# Shaping a nanobody against a RelE/ParE toxin

Our target is a type II toxin-antitoxin system toxin of the RelE/ParE family, from Robertmurraya. The site we are looking at is a stretch of strand flanked by helices.

The target sequence: MEKILKQTEKKNKHLYSELIKKRQEIVNDPLIGTKLKGDLKEFRSLDFKFKGHELRICYAYYQEDNHVVFLYAGTRENFYDEVKRYVNR

The starting nanobody: QVQLQESGGGLVQAGGSLRLSCAASGGFSSLGAMAWFRQAPGKAREFAAGILSFRGITDYEDSVKGRFTISRDNAKNTMYLQMNSLKPEDTAVYYCAADFWPNLGYNTDPDNYFYWGKGTQVTVSS

In silico complex, binder last:
Amino acid sequence: MEKILKQTEKKNKHLYSELIKKRQEIVNDPLIGTKLKGDLKEFRSLDFKFKGHELRICYAYYQEDNHVVFLYAGTRENFYDEVKRYVNR
Amino acid sequence: QVQLQESGGGLVQAGGSLRLSCAASGGFSSLGAMAWFRQAPGKAREFAAGILSFRGITDYEDSVKGRFTISRDNAKNTMYLQMNSLKPEDTAVYYCAADFWPNLGYNTDPDNYFYWGKGTQVTVSS
């Protein structure tokens, strides 16, 4: 769980705002993220740093509809397992 | 900035039906998780139903399973809650909630949703 992004960590609103900015960057250019491999090959990730945090956003891009669906925002720790748990429900 | 607006609430007899709508602006197609919460008088806000953008996966609080159906219509930028077989205990203010990040938006915990509507009153009379 990304504790620093939860509502109980409201003082981290700047970090959440950075995630929103990255969302817009991805929507404007969905190919900016790197295609993932293996079980997650239908997804892309964008890795970046913000105020000492190494962050990752995972999303799917459906080029036919020009449609981005977000699946994950947080640190790289447990990334693979968290995304798999979410998408395999 | 995402803005959520609920509609469709009102007064209905027990056993009746209502359909709630949540219109979203500013990023509907990118919202990874959306949910309905409800708050009865004197109680905490509680999860009722949730839907994930990925594959349309849904989840329901036990007391509404089989009676409530959550859905999304991407063409209309709107989430719905179809409420059937309504009971007096369903009386509450119903809130639309959303987040872009499903892993941050814990379906049953209201503290994990960043965007909220103002709520719509549902009253079920005996």

Numbering runs sequentially along each chain, with no antibody scheme, and residues are the nanobody's unless marked as the toxin's or target's. Every structure and every effect on binding here comes from prediction rather than measurement.

At the outset, W101 in CDR3 lies among the toxin's Y16, L19, R23, I57, F70 and A73. In CDR2, F54 rests against the toxin's E42, F43, L71 and V87. Each design is made from, and compared with, the best so far, which we call the template.

## 1. S53G, R55K, Y106G and Y115I

With these four substitutions, predicted affinity decreases sharply. The model cannot place the nanobody reliably, so there are no new contacts to read. In the template, R55 hydrogen-bonds to the backbone of the toxin's V87, while the other three only graze the target. Lysine keeps the charge but may miss that bond.

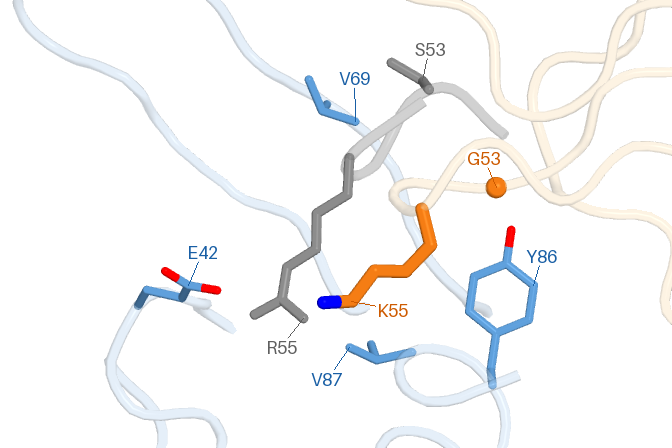
R55K and S53G near target E42, V69, Y86 and V87, with old side chains in gray, new ones in orange and target residues in blue. In every panel, a dashed line is a polar contact in that particular model; the text goes by what most predictions agree on, which may be fewer bonds.

## 2. L52M and S53M

L52M with S53M is far less likely to bind, by the model. L52 ordinarily lies against the toxin's Y86, and S53 brushes its V69. Two long, flexible methionines may disturb CDR2, but no dependable complex emerges to show it.

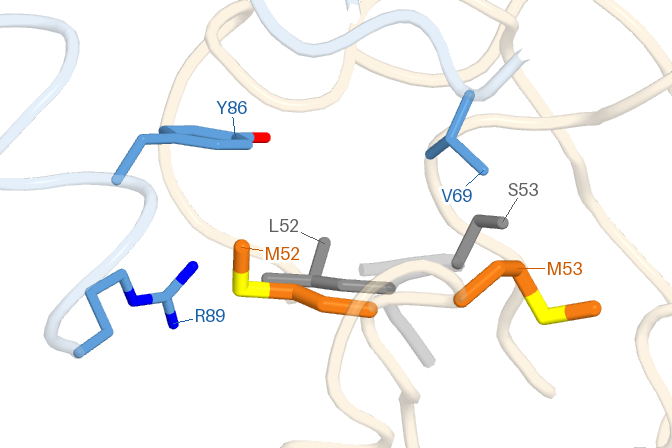
L52M and S53M with target V69, Y86 and R89.

## 3. F100L and F114Y

The pair F100L and F114Y is predicted to bind better, and becomes the template. Leucine keeps phenylalanine's contacts with the toxin's I20 and R23, adds its Y16, and makes a backbone hydrogen bond to that R23. A branched side chain may suit this helix better than a flat ring. Y114 still leans on the toxin's Y16, and T58 gains a backbone bond to its R89. We cannot divide the credit.

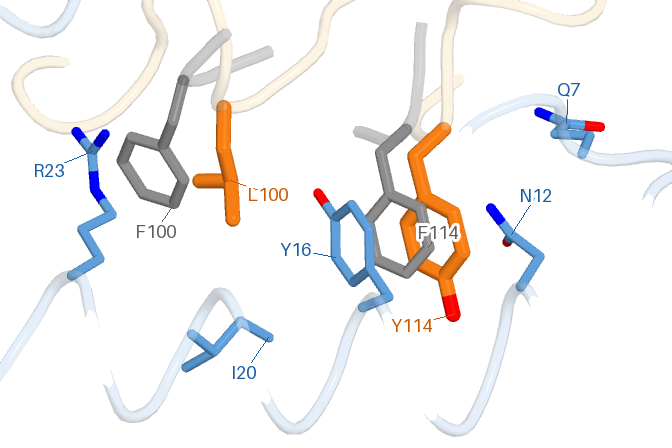
F100L and F114Y beside target Y16, I20 and R23.

## 4. S53L, I57M and T58D

Together, S53L, I57M and T58D score below the template. The nanobody's I57 touches both Y86 and R89 of the toxin, whereas methionine holds only R89. Neither L53 nor D58 makes a lasting contact, so the bond from position 58 to the toxin's R89 disappears. L52 regains the toxin's Y86, apparently too little compensation.

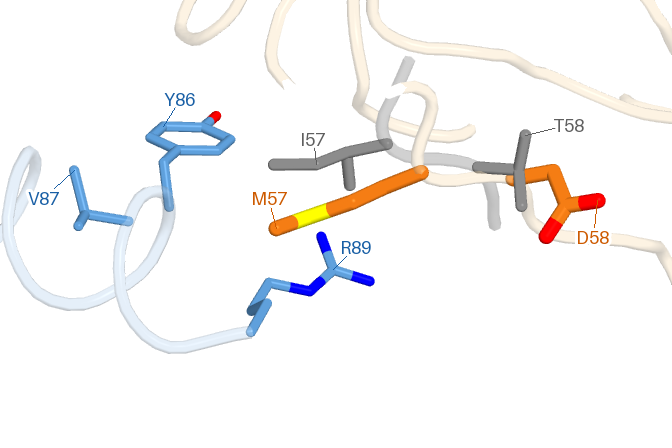
I57M and T58D near target Y86, V87 and R89.

## 5. S30G, N103P, Y106G and T108P

Predicted affinity increases with these four substitutions, and we carry them all forward. N103 only skims the toxin's M1, but P103 makes a backbone hydrogen bond to its Y86. L52, F54 and P102 also close around that tyrosine, although L104 leaves it and P102 leaves the toxin's F70. G30 keeps its backbone bond to the toxin's R23, G106 makes only glancing contact, and position 108 stays clear. Proline's rigidity may help shape CDR3, though no design isolates it.

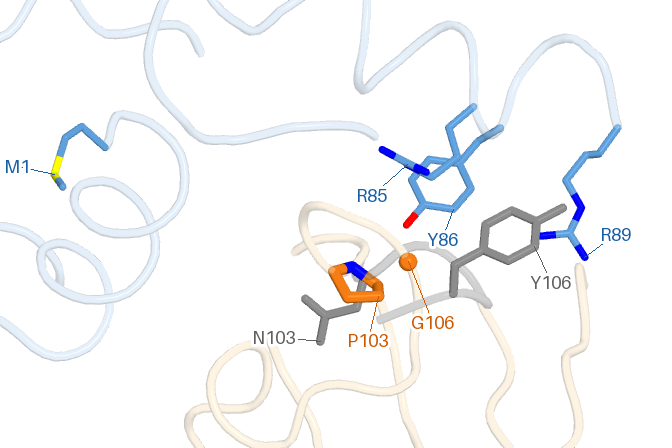
Y106G and N103P with target M1, R85, Y86 and R89.

## 6. L100P and W101F

Combining L100P and W101F gives a design predicted to bind much worse. Position 100 trades the toxin's Y16 for I20, while position 101 trades its R23 for Y16. The whole nanobody shifts, and despite some new contacts, R55 loses its salt bridge to the toxin's E42 and I57 leaves its Y86. Proline may force an awkward backbone here.

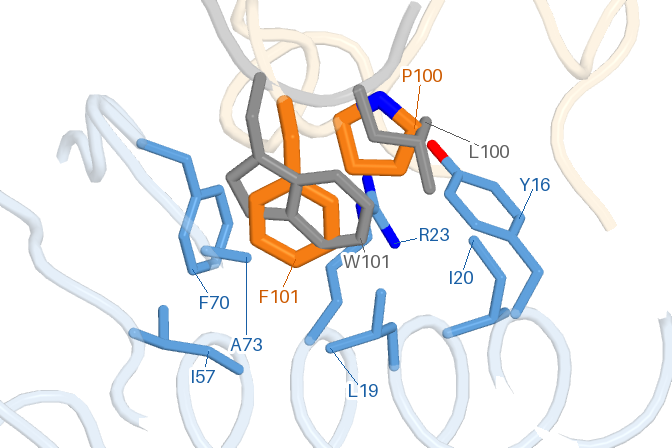
W101F and L100P among target Y16, L19, I20, R23, I57, F70 and A73.

## 7. F54M, D99N, G105R and D111S

This set scores far below the template, with no reliable binding arrangement. It replaces the F54 ring that spans the toxin's F43, V69, L71 and Y86, and alters D99, which hydrogen-bonds to its Y16. It also adds bulk at G105, whose backbone bonds to the toxin's E82. D111 is peripheral, but any of the others could explain the loss.

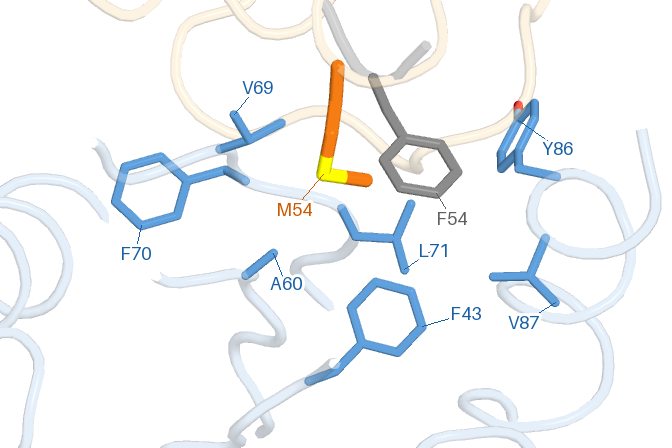
F54M, laid onto the earlier design's pose, with target F43, V69, L71 and Y86.

## 8. S53I, P103L and Y114N

With S53I, P103L and Y114N, the nanobody is much less likely to bind, by the model, and finds no convincing position. The design removes the proline that bonds to the toxin's Y86 and the ring that rests on its Y16. Every design that replaces the small S53 has now fallen short, though always alongside other substitutions.

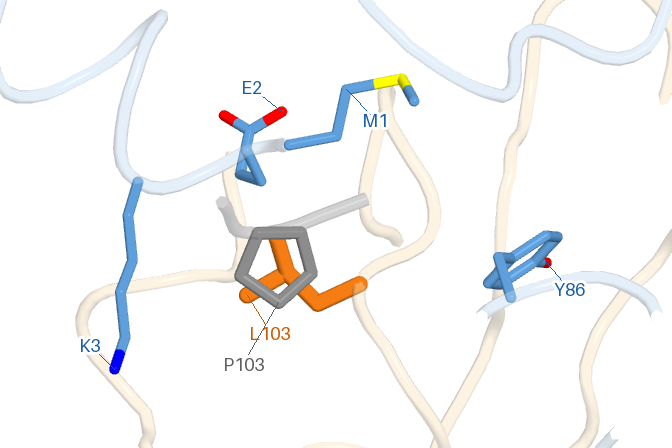
P103L with target M1, E2, K3 and Y86.

## 9. G30E and P103L

Predicted affinity decreases with G30E and P103L, even though both add contacts. E30 forms a salt bridge with the toxin's R23, and L103 reaches its L71, Y72, V83 and Y86. But the backbone bond to that Y86 goes, P102 leaves it too, and L104 lets go of the toxin's Y72 and E82. The loop's arrangement seems to matter more than the added packing.

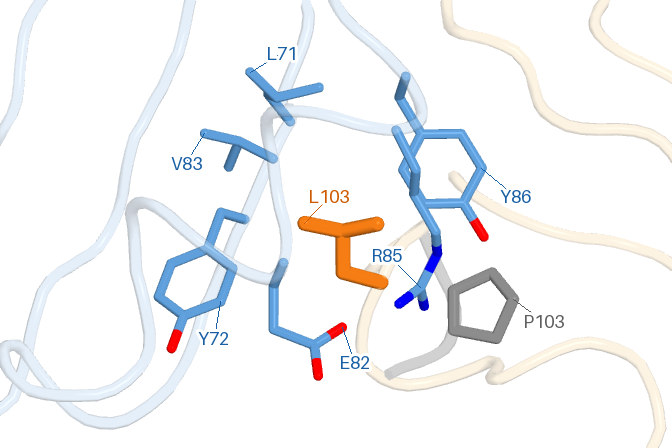
P103L among target L71, Y72, V83 and Y86.

## 10. M34V, L52V and P102A

The trio M34V, L52V and P102A is predicted to bind far worse. Alanine has the amide hydrogen that proline lacks, and A102 makes a backbone-to-backbone bond with the toxin's L71. Yet CDR2 loosens: V52 and I57 lose the toxin's Y86, F54 its V69, and T58 its R89. Position 34 has no steady target contact either way, so any effect there is presumably on the nanobody's core.

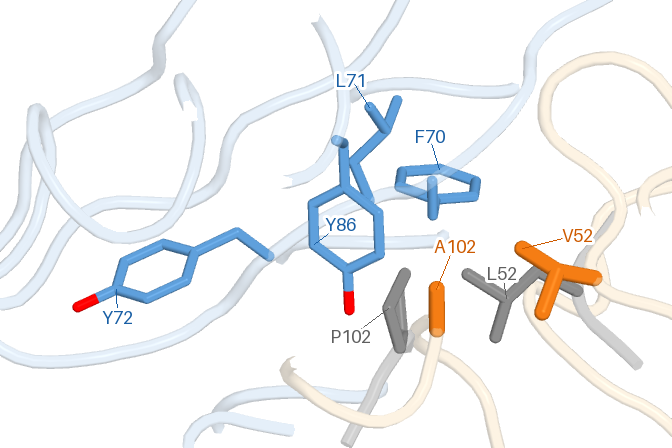
P102A and L52V near target F70, L71, Y72 and Y86.

## 11. F54I, R55K, L104I and G106E

Here predicted affinity decreases steeply, and the model settles on no clear complex. F54 loses its broad ring, and lysine replaces the arginine that links the toxin's E42 and V87. Isoleucine changes the shape that L104 presents to the toxin's Y72 and E82, while G106E brings an acid close by. The cause remains open.

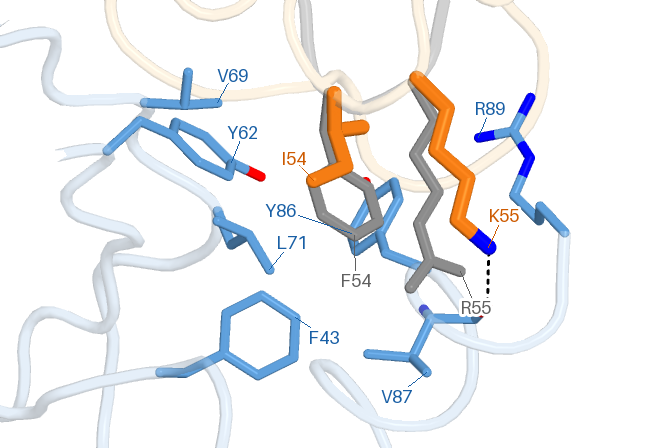
F54I and R55K with target F43, V69, L71, Y86 and V87.

## 12. T58V and G106S

T58V plus G106S scores below the template. Valine keeps the backbone bond to the toxin's R89, and serine gives up only glancing contacts with its R85 and Y86. The contacts do not really explain this result.

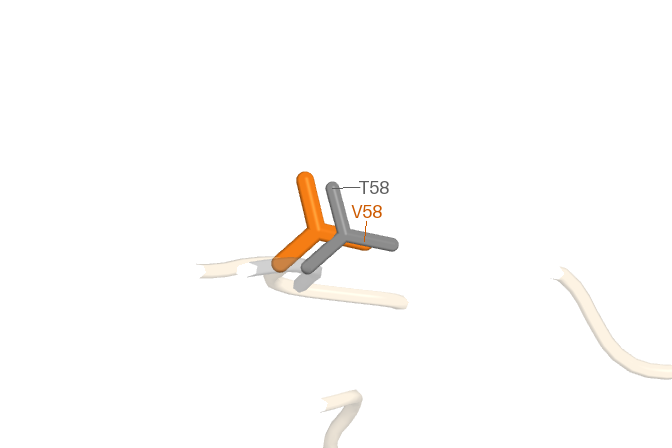
T58V, with no target residue close enough to be drawn.

## 13. W101F and P103R

Pairing W101F with P103R makes binding less likely, by the model. Phenylalanine keeps all of tryptophan's partners. Arginine, however, gives up the bond to the toxin's Y86 and lies against its L5, while I57 leaves that Y86 and G105 loses its bond to the toxin's E82. Suspicion again falls on replacing P103.

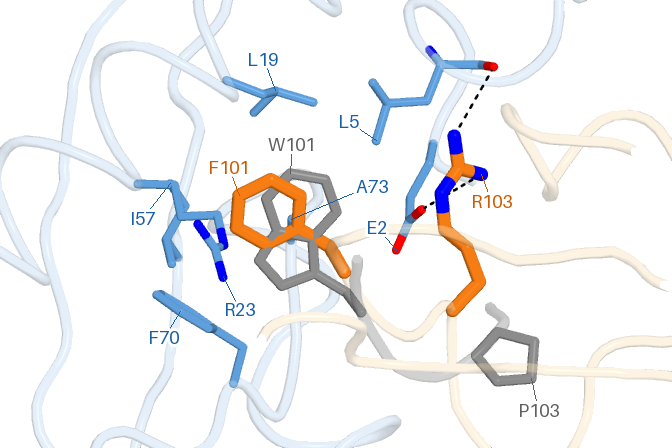
W101F and P103R with target L5, L19, R23, I57, F70 and A73.

## 14. G105L and Y114F

The design with G105L and Y114F is predicted to bind much worse. L105 reaches the toxin's Y86 and R89 but forfeits the backbone bond to its E82, and L104 slips off its Y72. F114 no longer holds the toxin's Y16. Since phenylalanine makes that contact in the starting nanobody, losing glycine is the likelier problem.

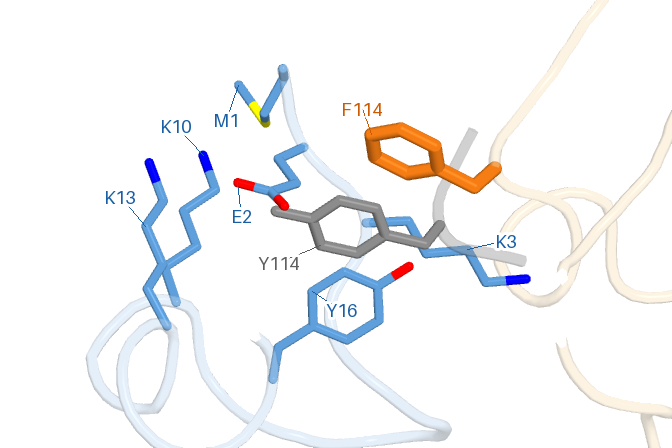
Y114F near target K10, K13 and Y16.

## 15. A33S, W101F and P102A

With A33S, W101F and P102A, predicted affinity increases, giving us a new template. F101 drops the toxin's R23 but adds its L71 and Y72. A102 bonds backbone to backbone with that L71 and keeps the packing on L71 and Y86. D99 and L100 gain contacts with the toxin's Y16, while position 33 stays out of the interface.

Both CDR3 substitutions appear earlier in designs that fall short, so context matters. Perhaps the smaller ring and the freed amide together let the loop settle against the strand.

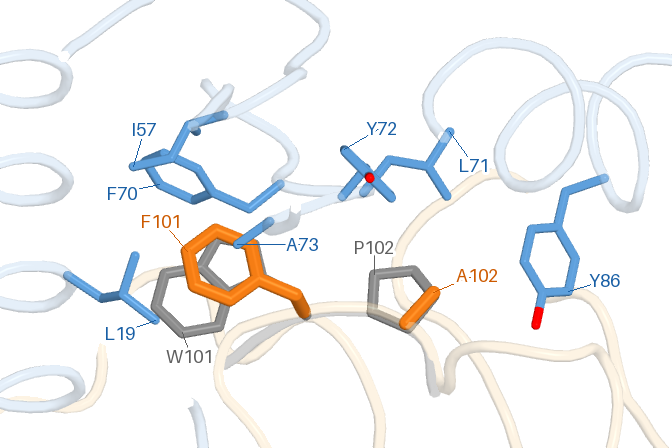
W101F and P102A among target L19, I57, F70, L71, Y72, A73 and Y86.

## 16. G106E and Y113E

G106E with Y113E scores far below the template and yields no trustworthy complex. G106 skirts the toxin's E82, R85 and Y86, and Y113 brushes its K11. Both designs containing G106E end this way, which could reflect repulsion from that E82 or a loop that needs glycine's flexibility.

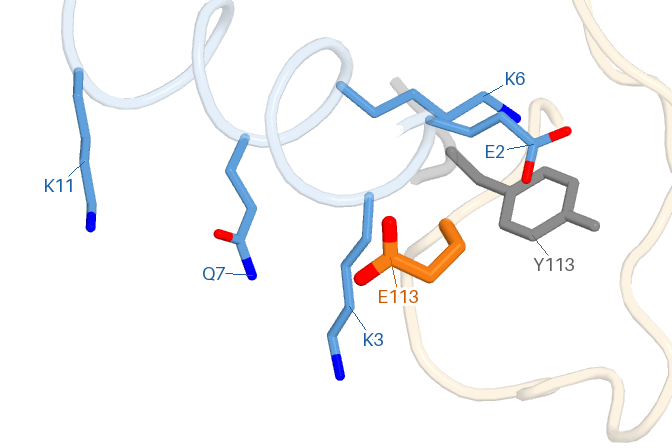
Y113E near target K6, Q7 and K11.

## 17. F28L and L52V

F28L and L52V together are predicted to bind better, and enter the template. L28 just reaches the toxin's R23, where F28 has no steady contact. V52 keeps leucine's contact with the toxin's Y86, and D59 gains a salt bridge to its R89. With L52V and P102A both accommodated, M34V becomes the main suspect in design 10, though the surroundings differ.

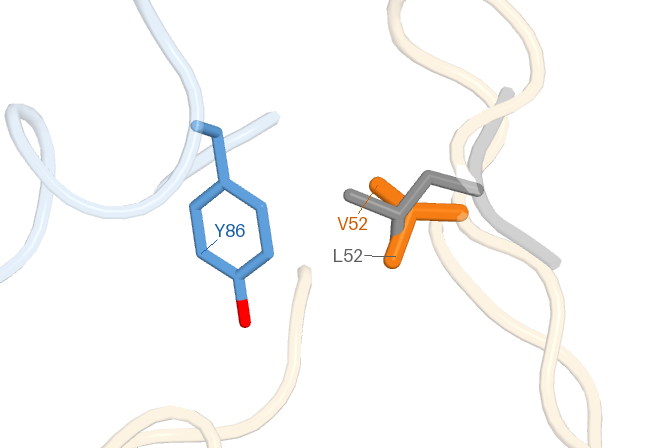
L52V beside target Y86.

## 18. L28I and I57R

Making L28I and I57R causes a large decrease in predicted affinity. I28 sits more closely on the toxin's R23. R57 hydrogen-bonds to the backbone of the toxin's Y86, but loses isoleucine's packing there and puts a positive charge beside its R89. Repulsion plausibly explains why R55 and T58 lose their bonds to the toxin's V87 and R89. A102 also loses its packing on the toxin's L71.

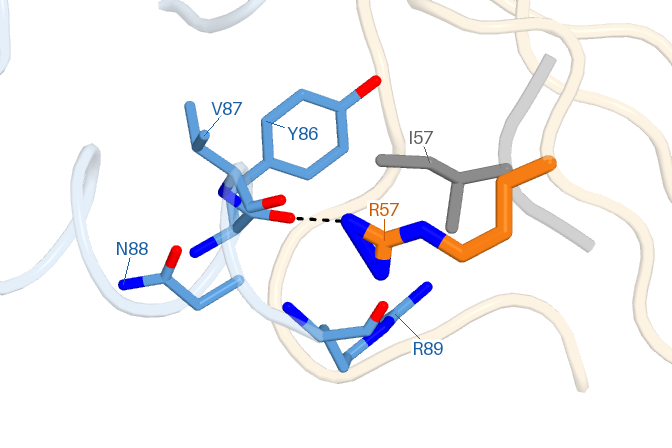
I57R with target Y86, V87, N88 and R89.

## What this target wants

The best overall is design 17, which accumulates the substitutions of designs 3, 5, 15 and 17. It has a confidently modelled interface and is predicted to bind far better than the starting nanobody.

Its sequence: QVQLQESGGGLVQAGGSLRLSCAASGGLSGLGSMAWFRQAPGKAREFAAGIVSFRGITDYEDSVKGRFTISRDNAKNTMYLQMNSLKPEDTAVYYCAADLFAPLGGNPDPDNYYYWGKGTQVTVSS

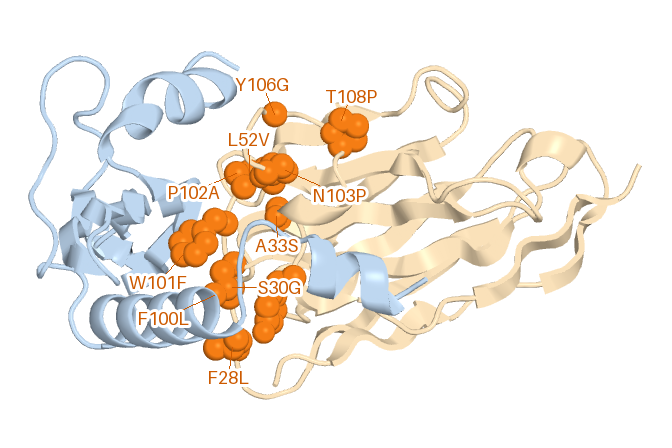
The final complex, with the target in pale blue, the nanobody in pale orange and side chains that differ from the start as orange spheres.

Because substitutions always come in groups, these preferences are inferences. In CDR3, the predictions favor an aromatic ring at 101, filling the hydrophobic patch around the toxin's L19, I57 and F70. They favor alanine at 102, whose backbone can pair with the toxin's L71, followed by P103 at its Y86, L104 on its Y72, and G105 bonding to its E82. The toxin's Y16 is met by aspartate at 99, leucine at 100 and tyrosines at 114 and 115, while the backbone of S29 and G30 engages its R23.

In CDR2, the predictions favor compact hydrophobic side chains at 52 and 57 around the toxin's Y86, and a ring at 54 across its F43 and L71. Charges should be complementary: R55 for the toxin's E42, and D59 for its R89, which the backbone of T58 also holds.

The predictions argue against replacing S53, F54, R55 or P103, enlarging the glycines at 105 and 106, and placing a positive charge beside the toxin's R89. Above all, they disfavor extra side-chain contacts that come at the cost of backbone hydrogen bonds.